# Substitutions in a nanobody modelled against an anti-sigma factor antagonist

The target was a bacterial anti-sigma factor antagonist: MSLQITSSQSDAGVMIKLTGTVDTKTAPDLLLKLTELDLPSLSELKVDMHEMTFMSSAGLRALLFAKQKMDQNSTLIVYGACDGVVDTIKKTGLTQAIVISEE

The starting nanobody, numbered sequentially along the chain, was: EVQLVESGGGLVQAGGSLRLSCVASGIISDIVIYAWYRQPPGNERDWVATIFGSLQFYADSVKGRFTVSRDNAKNTLYLQMNSLEPEDTATYYCWDSLRDIWGQGTLVTVSS

The predicted pose of the binder on its target:
Amino acid sequence: MSLQITSSQSDAGVMIKLTGTVDTKTAPDLLLKLTELDLPSLSELKVDMHEMTFMSSAGLRALLFAKQKMDQNSTLIVYGACDGVVDTIKKTGLTQAIVISEE
Amino acid sequence: EVQLVESGGGLVQAGGSLRLSCVASGIISDIVIYAWYRQPPGNERDWVATIFGSLQFYADSVKGRFTVSRDNAKNTLYLQMNSLEPEDTATYYCWDSLRDIWGQGTLVTVSS
């Protein structure tokens, strides 16, 4: 299982792109990448999941950790999340922390 | 093996308050998603509140009236319910997302 993480600066903030799998073995890599960002200063963090094959609850917890460090008026947006991730976010009320894009 | 036990339910008049407890037999943690759900009589289980670290989220129907909290030293999650309404009548369950386990539930009945 592998995970590739790339980041880029955008006008609105930072975008990170996830390729592969986020599970118990790779979630620490995602968390480390997120903590390298200046999270309190971001107005927006975009997470592109179009090339992800799977994300476990450990991955979702890493995203929540990042949101916790961001300003309360900032936005964490996920793109291309698979149905399982979307369903979990919706059923746990996490749409209040993580915006799901239809893109 | 970890178990969750809810308590604090009972009969209360509308406008009243109750505090529910969910005691875990194991360690609870800031990096785990915990949630409260409720099941009204004859209905599906509905999401009520979620806690993760310093983040708390609430269903629109309870926002402003309910508060979720966690005491890691006591391995306990709480749901403070104020300004209770008859529509809040339900069996309340806590949920541990890491272990995917539920408590047995505690019944809350709100009378007018």

Every structure and every verdict on binding here came from computation, with nothing measured at the bench.

1. The first mutant, I31F/R99Y, ranked higher than the starting nanobody. In CDR1, I31 had made a backbone hydrogen bond to target R61. F31 kept that bond and added packing against target F65, while binder position 99 in CDR3 had no lasting contact before or after. The meeting of aromatic rings was the likelier source of the gain, although the substitutions were not tested separately. Both were carried forward in the template, meaning the best design so far, on which the next mutant was built.

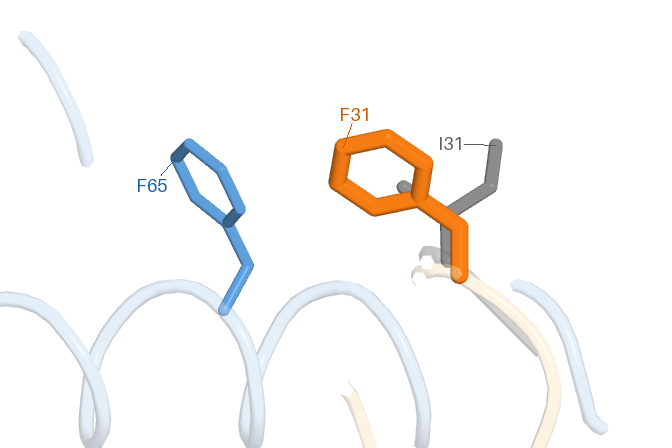
I31F beside target F65, with the old side chain in gray, the new one in orange and the target in blue. These views use one predicted model apiece and draw its polar contacts as dashes; the text follows the consensus of the predictions, so the two can differ.

2. With I28M, predicted affinity was essentially unchanged. Neither isoleucine nor methionine at this CDR1 position stayed in touch with the target, so exchanging one hydrophobic side chain for another probably gave the interface nothing new. The template kept I28.

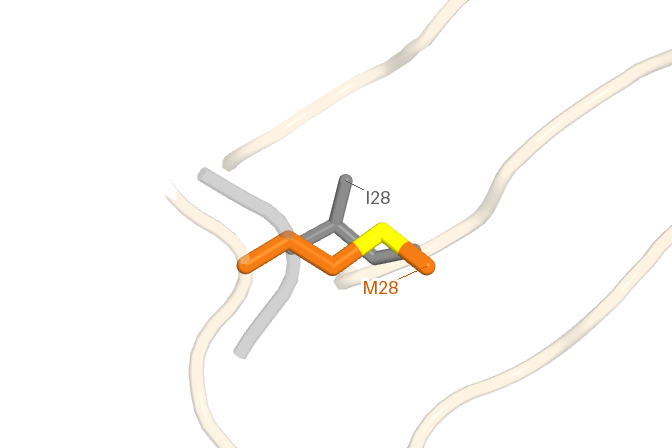
I28M, with no target residue near enough to be drawn.

3. T50I was predicted to bind far worse. In CDR2, T50 had hydrogen-bonded to the backbone of target T92, and with isoleucine the complex could no longer be modelled reliably. Isoleucine is branched like threonine, but it is larger and has no hydroxyl. A lost bond, crowding against the target or both could have been responsible, and T50 stayed.

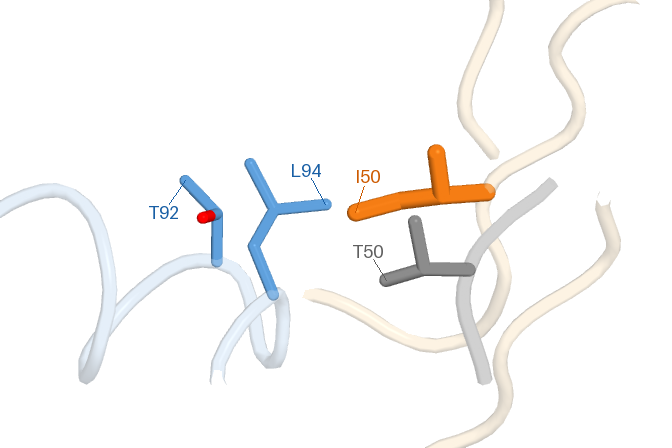
T50I next to target T92 and L94.

4. Predicted affinity fell sharply with F52H/Y58I, both in CDR2. H52 still lay against target R61 and L64, as F52 had, and I58 preserved the backbone hydrogen bond to target Q96. The losses appeared elsewhere: binder F31 came away from target F65, and binder S54 lost its backbone bond to target Q68. A smaller, more polar ring at 52 may have unsettled the neighboring loops, but Y58I could also have contributed. Neither substitution was kept.

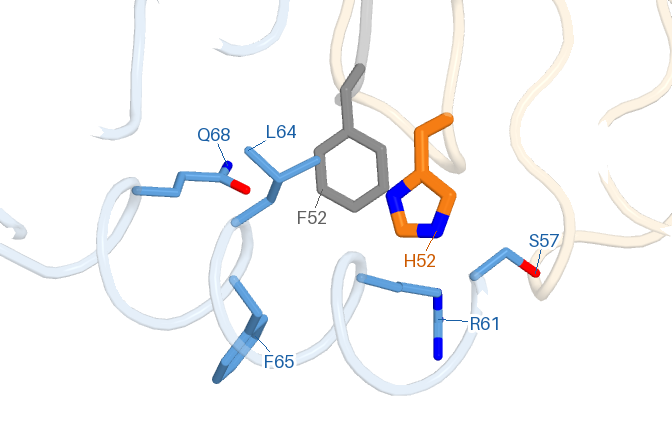
F52H among target S57, R61, L64, F65 and Q68.

5. The mutant L55Y/Y58S ranked lower than the template. Binder L55 had rested against target Q68, whereas Y55 packed on both K67 and Q68 and hydrogen-bonded to their backbone. S58 retained the backbone bond to target Q96, but binder S54 lost its side-chain bond to target Q68. The added contacts apparently did not repay that loss or the removal of the ring at 58, and the pair was dropped.

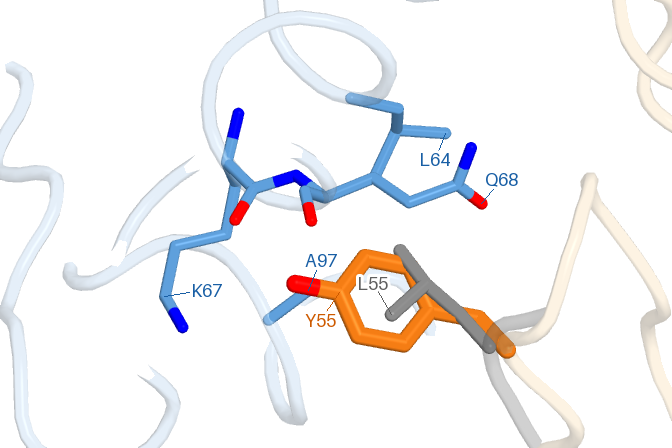
L55Y with target L64, K67, Q68 and A97.

6. V32Y/L55R was expected to be a much weaker binder. In CDR1, Y32 packed against target R61, which valine had only grazed. R55, however, gave up the packing on target Q68 and brought a positive charge near target K67, while binder S54 lost its backbone bond to Q68. Repulsion between like charges was a plausible cause, though the effect of the tyrosine could not be separated from it. The template stood.

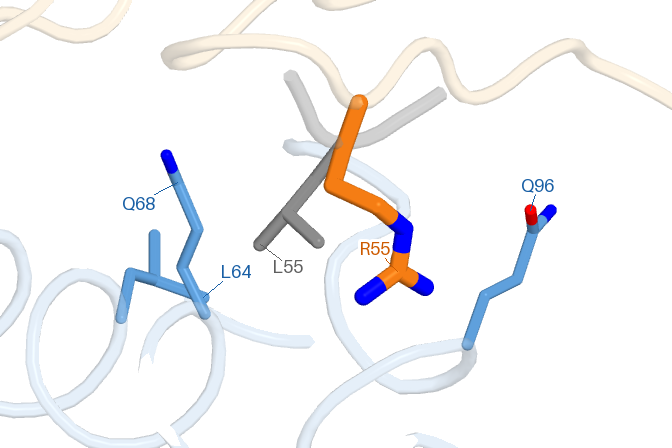
L55R near target L64, Q68 and Q96.

7. On its own, F57Q lowered predicted affinity. The CDR2 phenylalanine had covered target L94, Q96 and A97, and glutamine reached only Q96. Binder T50 picked up packing on target L94, but binder Y58 lost its backbone bond to target Q96. This largely nonpolar patch seemed to suit a broad ring better than a flexible amide, so F57 remained.

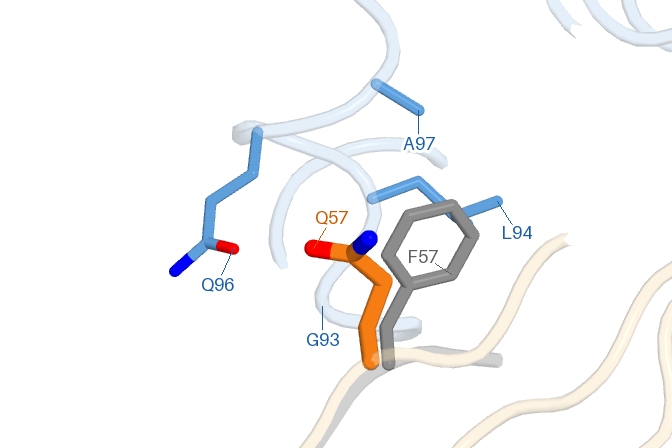
F57Q against target G93, L94, Q96 and A97.

8. Predicted affinity rose with S97D. Serine at this CDR3 position had made no persistent contact, whereas aspartate formed a salt bridge with target R61. Because this was a lone substitution, the gain belonged to it, most likely through the pairing of its carboxylate with the positively charged arginine. D97 joined F31 and Y99 in the new template.

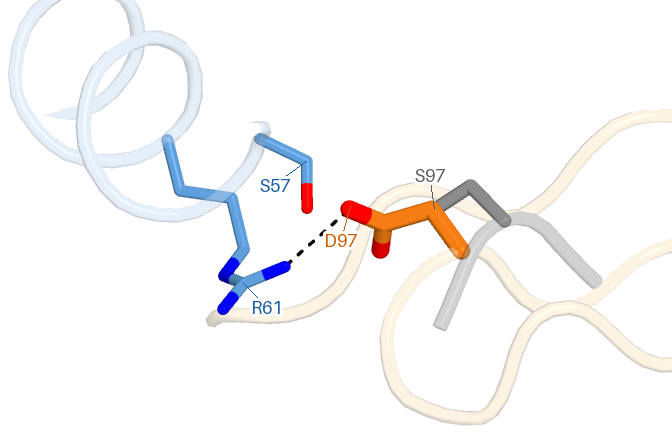
S97D with target S57 and R61.

9. F52Y/D97F ranked far below that template. Binder F97 packed on target S57 and T88 but could not form the salt bridge with R61. Binder F52, which by now touched target R61, L64 and F65, became a tyrosine touching only L64. Binder F31 also lost target F65, and binder I33 lost target L60. With both the charge pair and much hydrophobic packing gone, the blame could not be divided, and neither substitution survived.

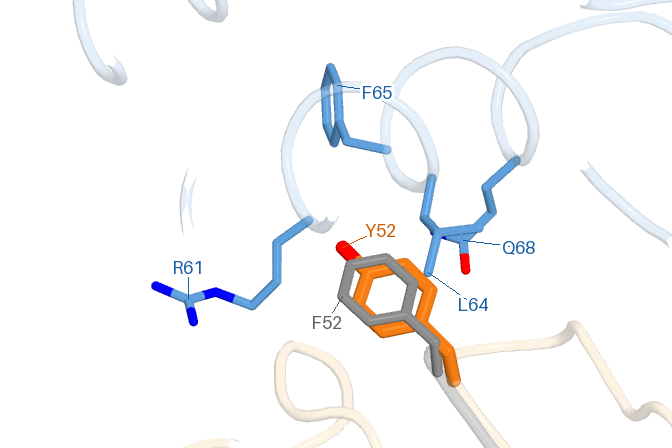
F52Y beside target R61, L64, F65 and Q68.

10. The combination S54Y/D97S was predicted to bind worse. In CDR2, Y54 kept the backbone bond to target Q68 and replaced the serine's side-chain bond with packing. Returning binder position 97 to serine removed the salt bridge with target R61. That reversal of the earlier gain might have accounted for the whole decline, leaving the effect of Y54 uncertain. The template was retained.

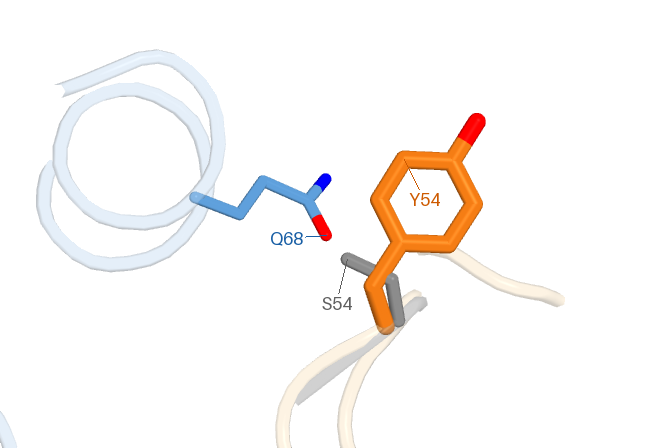
S54Y next to target Q68.

11. With F31V/F52H came a large fall in predicted affinity. The short V31 no longer reached target F65 and only brushed R61. H52 held on to target L64 but lost R61 and F65, and binder S54 lost its side-chain bond to target Q68. Both binder rings that had met F65 were replaced at once, which suggested that this hydrophobic cluster mattered without showing which member mattered more. The mutant was discarded.

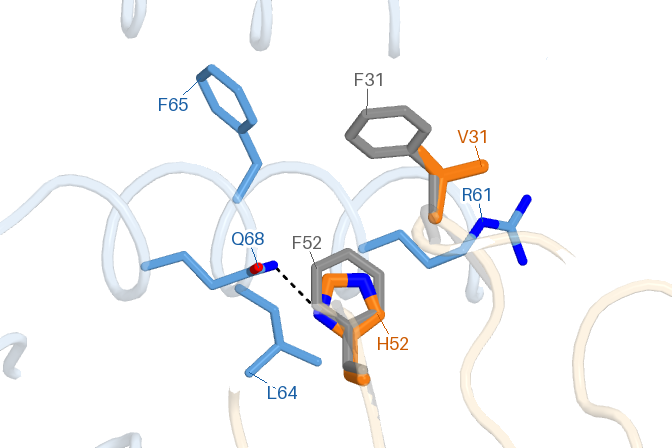
F52H and F31V with target R61, L64, F65 and Q68.

12. D30N ranked about level with the template. This CDR1 residue had no stable contact with the target as either an acid or an amide. Unlike the aspartate at binder position 97, its charge had no target partner, which probably explained why removing it mattered so little. D30 was left in place.

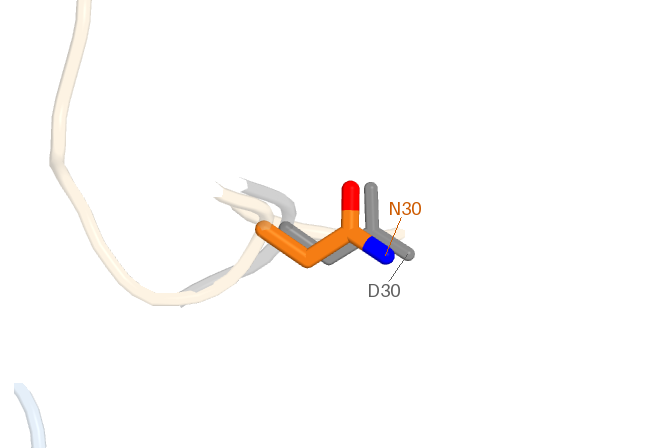
D30N, with no target residue within drawing range.

13. L55I was expected to be a weaker binder. Leucine had packed against target Q68, while isoleucine made only glancing contact with L64 and Q68. The two are isomers of similar hydrophobicity, so shape was the likely difference: branching closer to the backbone may have kept isoleucine from settling against the target helix. The template kept L55.

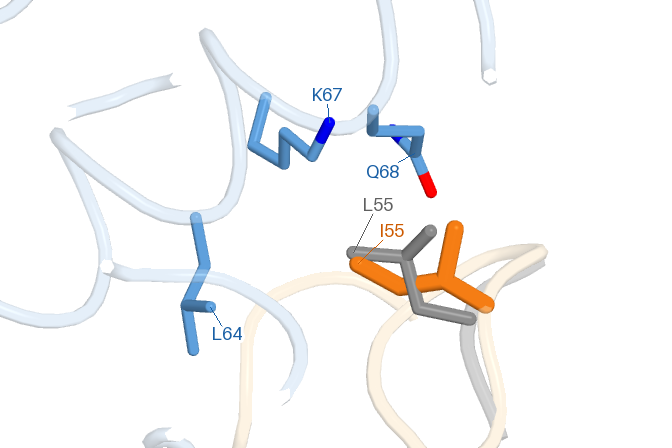
L55I near target L64, K67 and Q68.

14. Predicted affinity also fell with F52N/S54I. Binder N52 stayed on target L64 and gained backbone and side-chain hydrogen bonds to Q68, but it no longer packed on R61 or F65. Binder I54 kept the backbone bond to target Q68 and traded the side-chain bond for packing. The new polar contacts apparently fell short of replacing what the ring and the hydroxyl had supplied, and the pair was set aside.

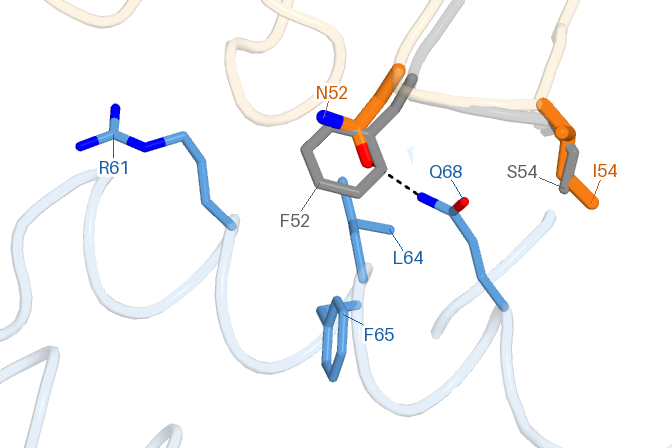
F52N and S54I with target R61, L64, F65 and Q68.

15. Y58F made no appreciable difference to the ranking. Binder position 58 bonded to target Q96 through its backbone, and phenylalanine did so just as tyrosine had. The hydroxyl therefore seemed dispensable, although this said nothing about the ring itself. Y58 stayed.

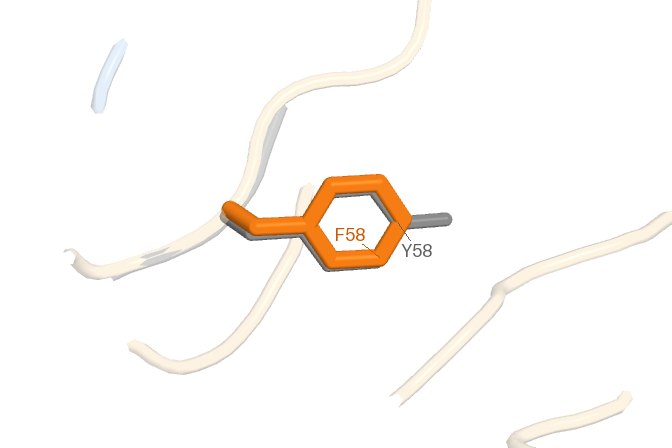
Y58F, with no target residue close enough to appear.

16. S54N/L55Q was predicted to bind about as well as the template. N54 retained the backbone bond to target Q68 and packed against it in place of the serine's side-chain bond. Q55 preserved the packing on Q68 and added a hydrogen bond to the backbone of target L64. This part of the interface thus tolerated neutral polar side chains, perhaps because gains and losses balanced. The template did not change.

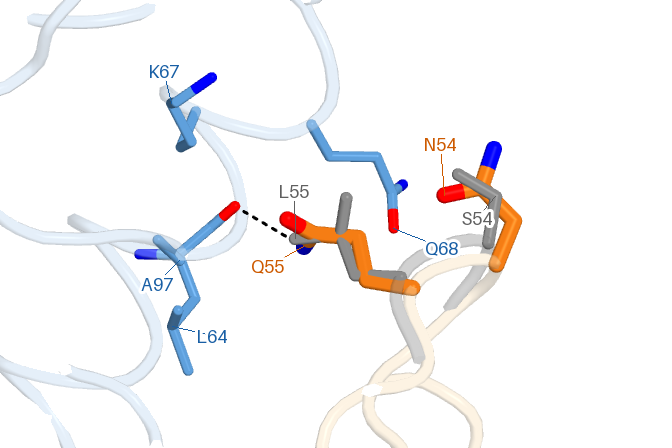
L55Q and S54N beside target L64, K67, Q68 and A97.

17. Predicted affinity held steady with D30N/Q56T. Neither binder position, 30 in CDR1 or 56 in CDR2, engaged the target consistently before or after. Position 56 lay between the contacting binder residues L55 and F57, a reminder that neighbors in sequence can play very different parts. Neither substitution was adopted.

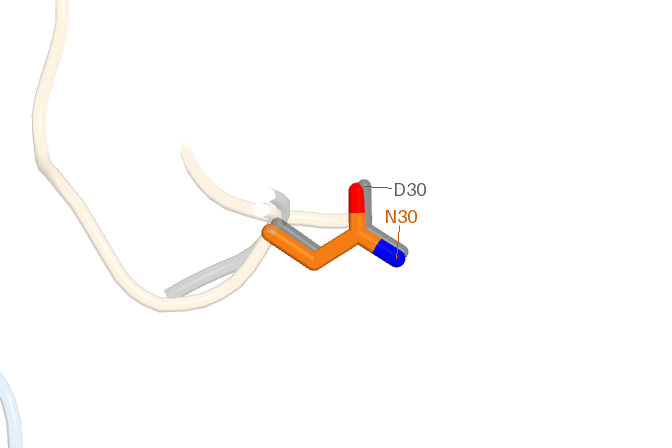
D30N, drawn without target residues because none lay close enough.

18. The mutant F31M/F57Y ranked roughly even with the template. Binder M31 still packed on target F65, binder Y57 still covered target L94, Q96 and A97, and binder L55 gained contact with target L64. These results suggested that a long hydrophobic side chain could stand in for the ring at 31, and that the ring at 57 could carry a hydroxyl. The template was kept.

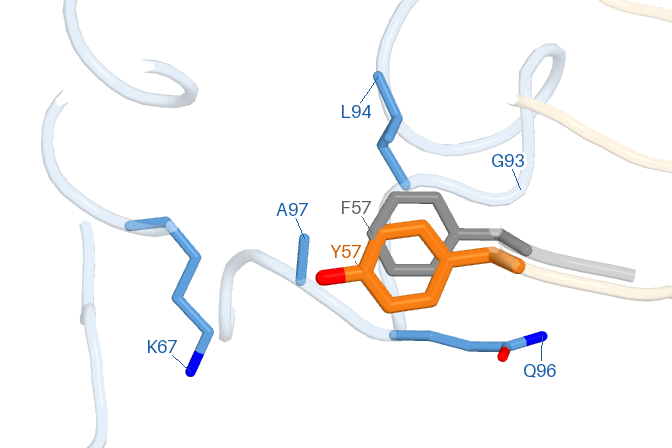
F57Y against target K67, G93, L94, Q96 and A97.

The best design overall was the template established by mutant 8, carrying I31F/S97D/R99Y. It ranked far higher than the starting nanobody, and its interface was modelled with confidence.

Its sequence was: EVQLVESGGGLVQAGGSLRLSCVASGIISDFVIYAWYRQPPGNERDWVATIFGSLQFYADSVKGRFTVSRDNAKNTLYLQMNSLEPEDTATYYCWDDLYDIWGQGTLVTVSS

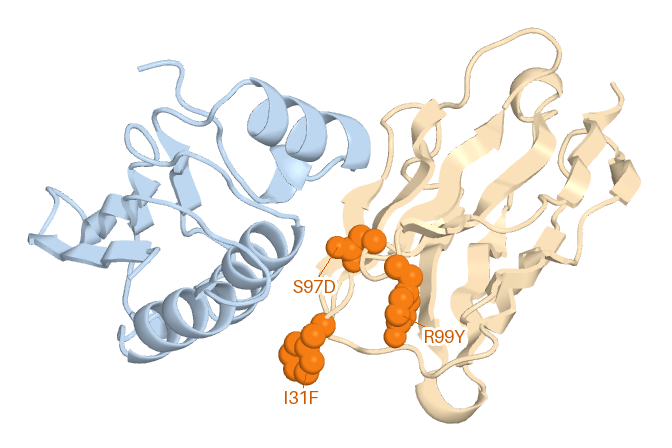
The whole final complex, with the target in pale blue, the binder in pale orange and the side chains that differ from the start as orange spheres.

The predictions favored a binder that covered the helical face formed by target L60, R61, L64 and F65 with hydrophobic side chains. That meant I33, phenylalanine at 52 and a residue at 31 able to reach F65, such as phenylalanine or methionine. They also favored aspartate at binder position 97 to pair with target R61, and an aromatic ring at 57 over target L94, Q96 and A97.

Around target K91, T92 and G93, the favored design used Y37, W47 and T50 for hydrogen bonds to the target backbone, with W47 and W95 providing packing. Of these, only T50 was varied. Target Q68 was served by S54 and L55, or about equally by asparagine and glutamine together, and binder position 58 held target Q96 through its backbone. The substitutions tried at binder positions 28, 30 and 56 made little difference.

The predictions disfavored isoleucine at binder position 50 or 55, and glutamine at 57. Every mutant that replaced F52, removed D97 or put a positive charge near target K67 also ranked lower, though each carried a second substitution. New contacts did not guarantee a better predicted binder, and the mutants that ranked higher added theirs while keeping the established packing in place.